# Fitting a helical minibinder to SpoIIID

How do you cover a greasy patch that has charges running through it? That is the problem posed by this site on the sporulation transcriptional regulator SpoIIID. Tyrosines and leucines lie beside carboxylates and lysines, so a binder must bury the former without stranding the latter away from water. Every structure here is computer-generated, and every effect on binding is predicted from those structures rather than measured.

Here is the target: MNPLIHNRVLEVAYYVLDTKKTVREVAPLFKVSKSTIHKDLTYRLPKINEKLYQHVKKILNHHKEIRHIRGGEATKRKYLARKNNYTK

And here is our 66-residue starting binder: SIEEEFEYHYYVFIIHFRIFLDFVAYLQASGADDDDEDDEEIFEERKSEFLSALSRFISFLSKQLQ

Predicted structure:
């Protein structure tokens, strides 16, 4: 694996783990496409670190669960932010 | 393990730092074209995220030196 890609995959993985951000939110931060980030986290990451992949996969699966909820997000985001702020 | 915990904190620190510096460079290059409420909010968010990551890494390292 290209060393630059190997390092990017780990950087993306740890960033997602720390921030819980979506692939859509992360892609511009790393200056790559959403497809590239998705490939990094679902195809490349398991080959580098299976344990880390399992943790990141749980986050990505959670995002899939709430994807349609984001379509009405103005009110829902406000409510979730209050709950998340309290627990942090 | 300690090695796994160090790797986590190291990468999290480096990534938040790079993302913050990238945004600072973006602001310096963009000037007035992108100067709005969203840019100020994003700057403070990125700064806060970086400082939190740095603080956590320093705390981890300090604990290892005791």
């Amino acid at each position: 694996m290209n060393p630059l890609i190997h390092n990017r995959v780990l950087e993306v993985a740890y960033y997602v783990l720390d921030t819980k951000k979506t692939v859509r939110e992360v892609a511009p931060l790393f200056k790559v496409s959403k497809s590239t980030i998705h490939k990094d986290l679902t195809y490349r990451l398991p080959k580098i670190n299976e344990k880390l992949y399992q943790h990141v996969k749980k986050i990505l699966n959670h995002h899939k669960e709430i994807r349609h909820i984001r379509g009405g997000e103005a009110t829902k985001r406000k409510y979730l932010a209050r709950k998340n702020n309290y627990t942090k | 393990s300690i090695e796994e915990e160090f790797e986590y904190h190291y990468y999290v620190f480096i990534i938040h730092f790079r993302i913050f510096l990238d945004f600072v460079a973006y602001l310096q290059a963009s000037g007035a074209d992108d100067d709005d409420e969203d840019d100020e909010e994003i700057f403070e968010e990125r700064k806060s995220e970086f400082l939190s990551a740095l603080s956590r890494f320093i705390s981890f390292l300090s604990k290892q030196l005791q």

The binder's first helix lays Y8, Y11, V12, I15, H16 and I19 across a surface built around target Y14 and Y15. Its second helix adds salt bridges to target D18 and K21. Each variant is made from the best design so far, which we will call the working design, and is judged against it.

## The first helix and the target's tyrosines

The binder bearing E7D/H16R/E45P is predicted to engage the target far less tightly than the starting design. Originally, binder E7 hydrogen-bonds to target Y14, and binder H16 lies against target Y15 while bonding to D18. The variant cannot be placed reliably. Proline may disrupt the second helix, but we cannot separate that from the other replacements.

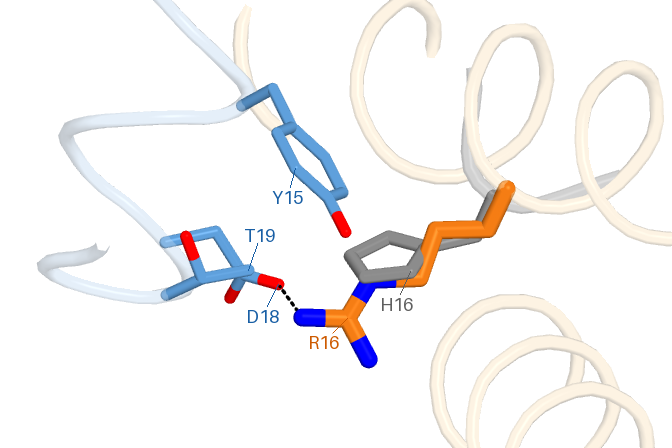
H16R is shown with the old side chain gray, the new one orange, and target Y15, D18 and T19 blue. Throughout, dashed lines are the polar contacts of just the one model drawn; the discussion ignores those that don't recur across predictions.

In the V12H/I15N/H16N variant, predicted recognition is far poorer, and no dependable binding mode emerges. These central positions normally cover target E11, Y14, Y15, D18 and F30. Polar side chains probably make poor substitutes for valine and isoleucine against those rings.

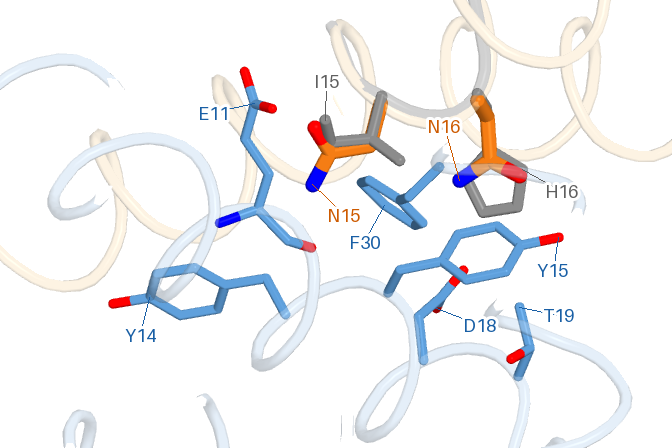
I15N and H16N are laid onto the earlier pose, beside target E11, Y14, Y15, D18, T19 and F30.

V12A/I19L/L21F appears to compromise modelled binding. Alanine gives up target Y14 and only grazes D18, whereas leucine keeps isoleucine's partners, target Y15 and L29. Binder position 21 makes no lasting contact either way. Lost packing could matter, as could a change within the binder.

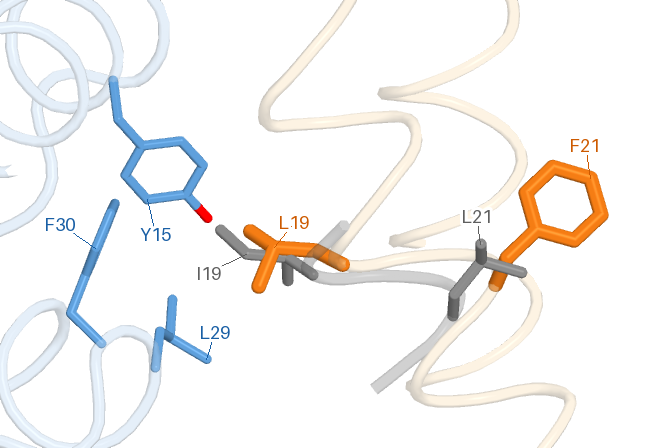
I19L and L21F appear with target Y15, L29 and F30.

I19N/E45Q is predicted to be a much weaker binder, with no trustworthy placement. Binder E45 only brushes target K21 beforehand, so suspicion falls on putting an amide where I19 meets target Y15 and L29.

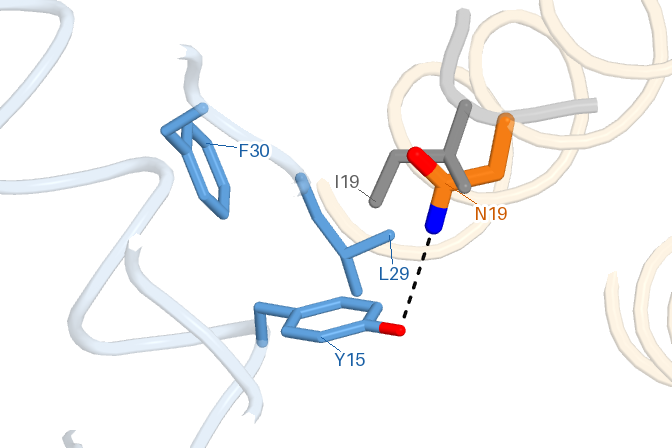
I19N is shown beside target Y15, L29 and F30.

Computed affinity after V12H/H16L/R18H/I19M is sharply reduced, and the complex becomes uncertain. Leucine cannot reproduce histidine's hydrogen bond to target D18, and a short, mostly neutral histidine is unlikely to replace arginine's salt bridge to target E11.

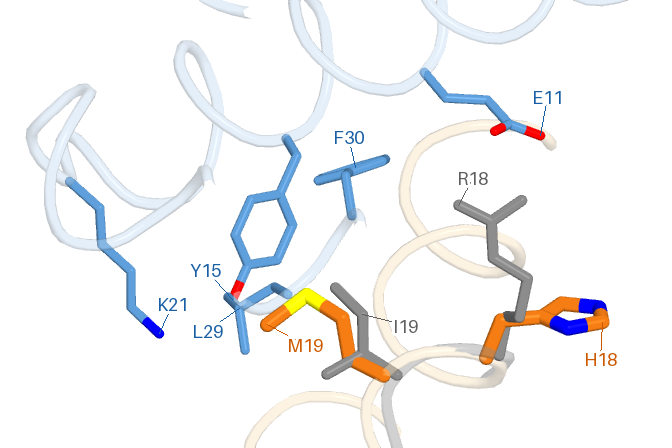
I19M and R18H are overlaid on the earlier pose, with target E11, Y15, K21, L29 and F30.

With E7K/Y11G/H16R/D22G, the binder is expected to hold the target far less tightly, and it finds no convincing orientation. The glycines remove a ring that covers target L10, E11 and Y14, and an acid paired with target K31. They may also loosen the helix. The starting sequence remains our working design.

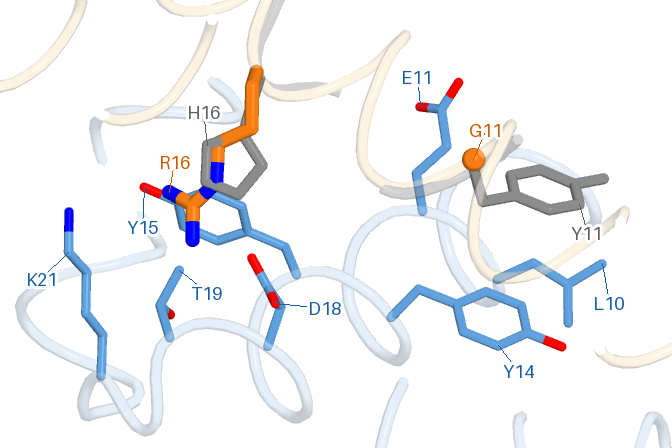
Y11G and H16R are laid onto the earlier pose, with target L10, E11, Y14, Y15, D18, T19 and K21.

## The charged ends of the site

In the I14V/F23E/D38E variant, predicted recognition is better. None of the old side chains has a steady target partner. Now binder E23 forms a salt bridge with target R82, binder E38 rests against target K78, and the valine skims target E11. Binder Y26, D39 and I42 also gain contacts around target Y79 and R82. The wider footprint plausibly explains the gain, and all three replacements carry forward.

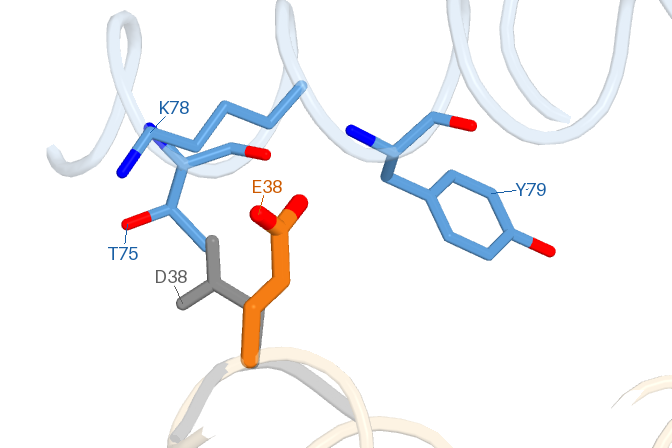
D38E is shown with the old binder laid onto the new pose, near target T75, K78 and Y79.

At the start of the first helix, E4D/Y8M appears to boost modelled binding. Yet the shorter acid loses its salt bridge to target K51, and methionine keeps target Y14 while surrendering L17 and the hydrogen bond to D18. The contacts do not explain this gain. Both replacements join the working design.

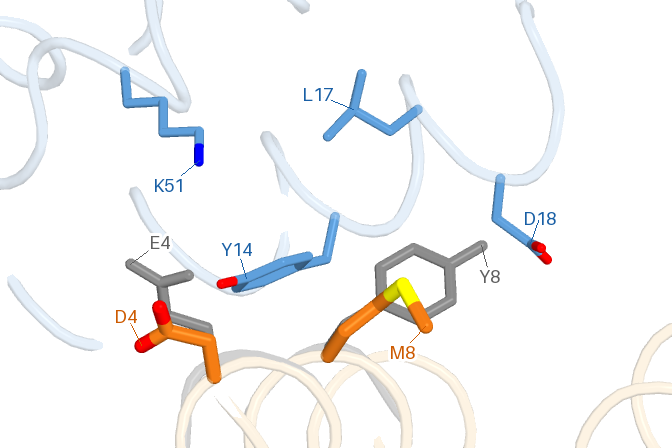
Y8M and E4D appear with target Y14, L17, D18 and K51.

H16R/E23Y/E49S is predicted to be a much weaker binder. Arginine does form a salt bridge with target D18, but histidine's contact with target Y15 is gone. Removing the acids also breaks bridges to target R82 and K21. Together, those losses seem to outweigh the new pairing.

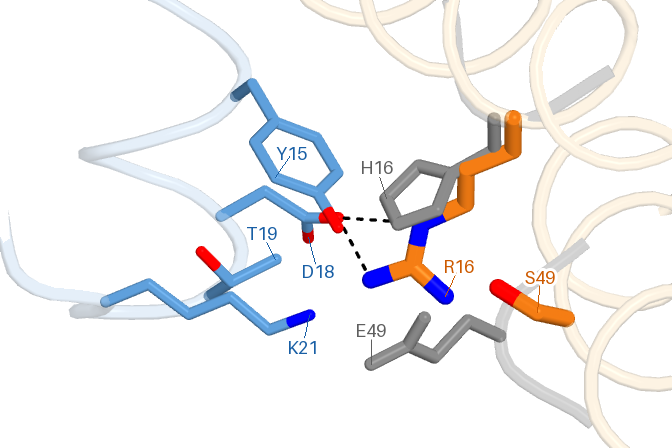
H16R and E49S are drawn with target Y15, D18, T19 and K21.

## Around target D18 and F30

Computed affinity after M8Y/V12A is essentially unchanged. The restored tyrosine regains target L17 and its hydrogen bond to D18, while alanine withdraws from target Y14 and hardly reaches D18. The effects may cancel, and the working design keeps M8 and V12.

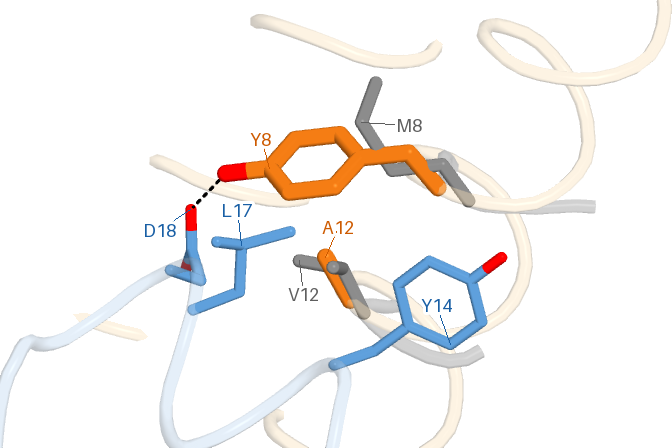
M8Y and V12A are shown beside target Y14, L17 and D18.

The binder bearing I19F/E38W/E45D/E49M is predicted to engage less tightly. Phenylalanine reaches target F30, but binder I15 loses that same contact, and tryptophan finds no steady partner. In the working design, E45 bridges to target K21 and K78, and binder E49 to target K21. Those pairings disappear, a plausible cost.

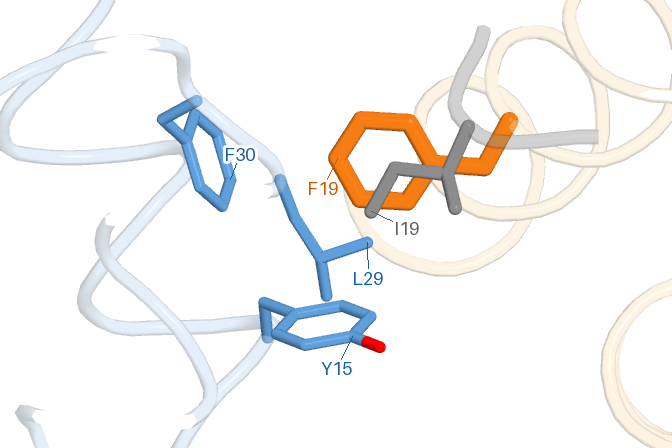
I19F appears with target Y15, L29 and F30.

In the V12A/R18Q/A29G/E44S variant, predicted recognition is far poorer, without a reliable bound structure. We have just seen V12A tolerated alongside M8Y, and binder positions 29 and 44 have no steady target contacts. Losing the charge opposite target E11 is a reasonable suspect, as is a helix weakened by glycine.

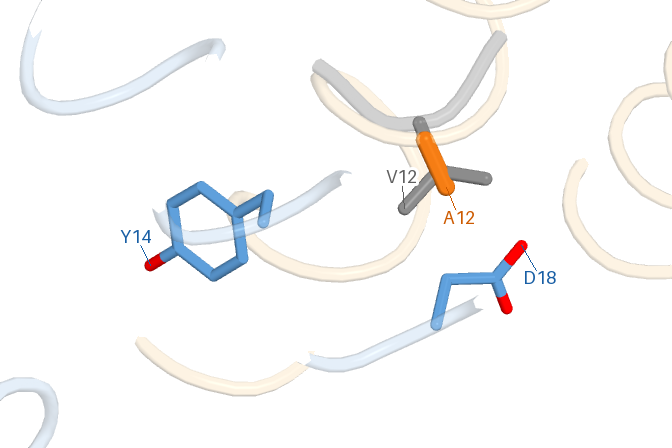
V12A is drawn beside target Y14 and D18.

E7W/M8Y/I19L/E45N appears to compromise modelled binding severely. The tyrosine and leucine make their familiar contacts, but tryptophan loses glutamate's hydrogen bond to target Y14, and asparagine abandons target K21 and K78. The whole binder shifts, perhaps to accommodate the bulky ring, and its bridges to target K31 and R82 break.

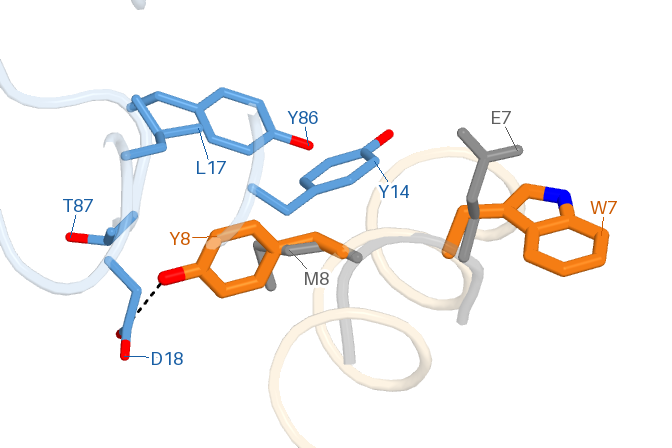
M8Y and E7W appear with target Y14, L17, D18, Y86 and T87.

M8Y/V12A/I15A/E38D is predicted to be a stronger binder. Binder Y8 again hydrogen-bonds to target D18, while binder D38 has no steady partner. Binder A15 still meets target E11 and Y15 but releases F30. That ring now contacts binder R18, and binder V14 settles against target E11.

Because M8Y/V12A alone is about neutral, the gain presumably involves I15A, E38D or their interplay with that pair. Small, helix-favoring alanines may let neighboring side chains fit more closely. All four replacements carry forward.

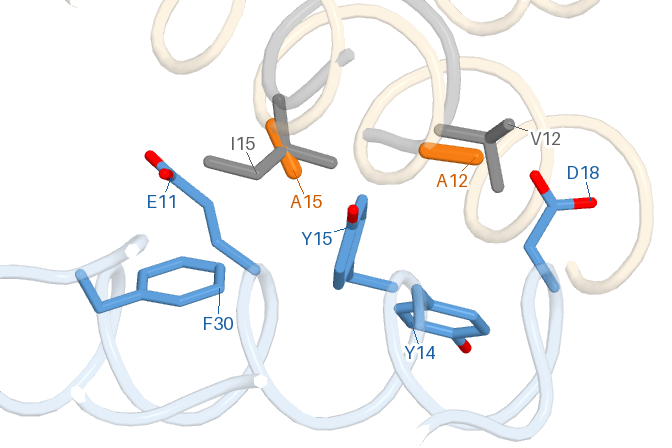
I15A and V12A are shown with target E11, Y14, Y15, D18 and F30.

## The second helix and the neighboring hydrophobic patch

Computed affinity after D4E/E41R/I42L/R56K is greatly reduced. The conservative replacements at binder positions 4 and 56 preserve salt bridges to target K51 and D18. However, E41R reverses a charge paired with target K78, and leucine loses isoleucine's contacts with target K78 and R82. The damage probably lies along this basic stretch.

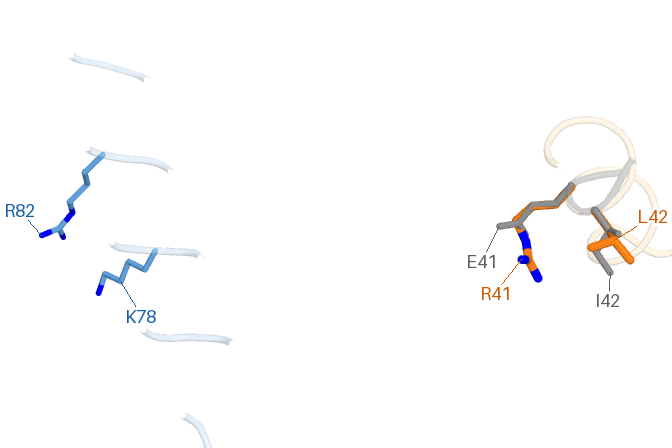
I42L and E41R are drawn with target K78 and R82.

Back on the first helix, the binder bearing E7R/I19V is expected to engage far less tightly. Valine retains target Y15, L29 and F30, but arginine loses the hydrogen bond to target Y14. The binder moves, and its Y11 leaves target E11. The variant containing E7W also shifts, suggesting that E7 helps set the helix's position.

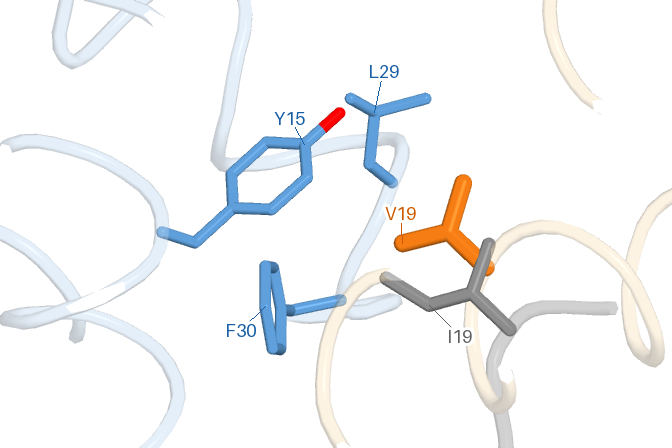
I19V appears beside target Y15, L29 and F30.

In the V14I/E41L/R46D variant, predicted recognition is far poorer, and no credible complex emerges. Binder R46 sits near the like charge of target K21, so an acid there sounds attractive. But the variant also enlarges a side chain touching target E11 and removes the acid paired with target K78. Either could mask any benefit.

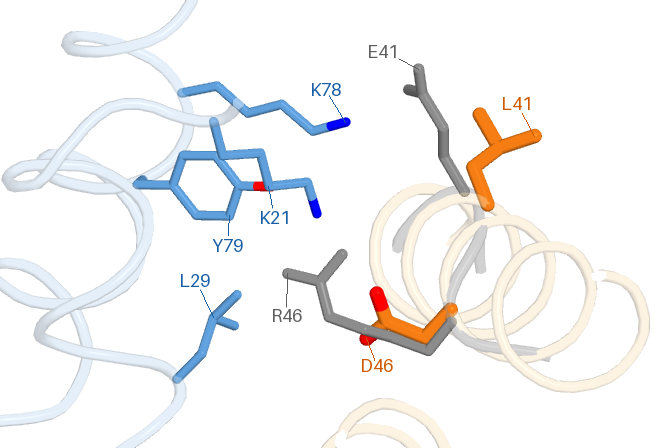
R46D and E41L are overlaid on the earlier pose, with target K21, L29, K78 and Y79.

A15V/I19L/E23Y/I42E appears neutral for modelled binding. Valine reaches target F30, and leucine preserves isoleucine's hydrophobic contacts. Meanwhile, tyrosine forfeits the bridge to target R82, and the new glutamate leaves target K78 and R82. Those contacts seem dispensable in this combination, although any compensation is unclear. The working design stays as it is.

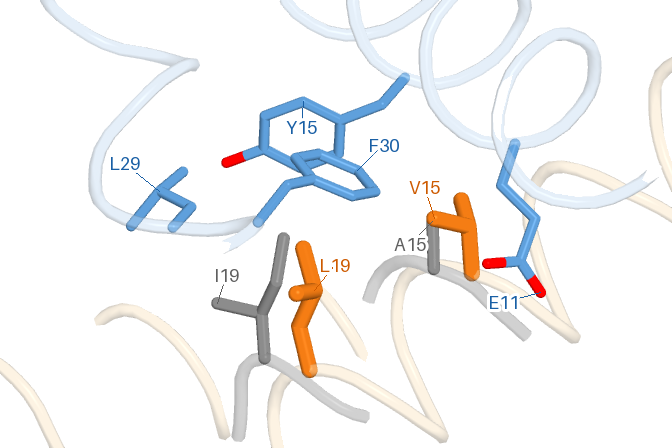
I19L and A15V are shown with target E11, Y15, L29 and F30.

Y8L/D22R/A29R/I42V is predicted to be a much weaker binder. Leucine keeps only target Y14, and D22R puts a positive charge where an acid pairs with target K31. Binder R29 and V42 have no steady partners, and binder E23 and Y26 release target R82. Since the variant containing Y8M fares well without the tyrosine, charge reversal is an appealing but unproven explanation.

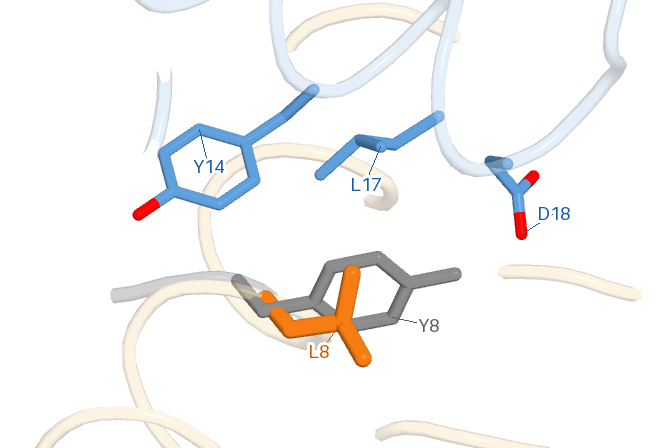
Y8L is drawn beside target Y14, L17 and D18.

## The whole interface

The best design overall comes from the M8Y/V12A/I15A/E38D variant. It differs from the start by E4D/V12A/I14V/I15A/F23E and is predicted to bind far better, with a confidently modelled interface.

Here is its sequence: SIEDEFEYHYYAFVAHFRIFLDEVAYLQASGADDDDEDDEEIFEERKSEFLSALSRFISFLSKQLQ

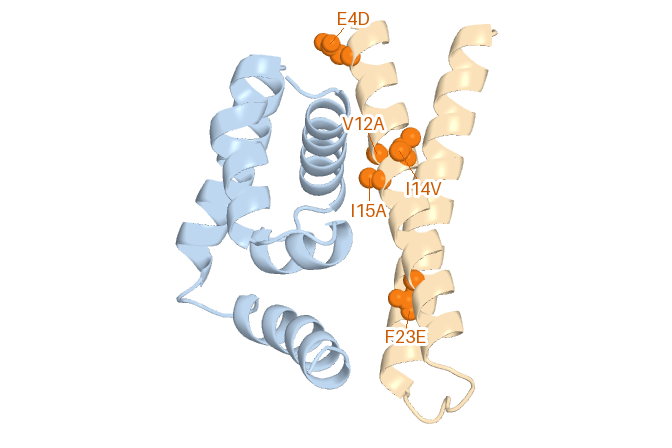
The final complex shows the target in pale blue and the binder in pale orange, with side chains that differ from the start as orange spheres.

So what does this target want? The predictions favor a first helix that covers the target's tyrosines with Y11 and H16, and offers an aliphatic side chain such as I19 to target L29 and F30. Binder position 8 accommodates tyrosine or methionine, and positions 12 and 15 can be as small as alanine when Y8 is present.

Around that core, they favor matched polar partners: binder E7 for target Y14, binder R18 for target E11, and binder H16 and R56 for target D18. Binder acids at 22, 41 and 49 answer target K31, K78 and K21. Those at 23 and 39 extend the interface to target R82, though E23 is not always needed.

Because the replacements come in groups, these single-position preferences remain inferences. On that evidence, the predictions favor keeping asparagine off the hydrophobic patch, proline and glycine out of the helices, and added positive charge away from the target's lysines.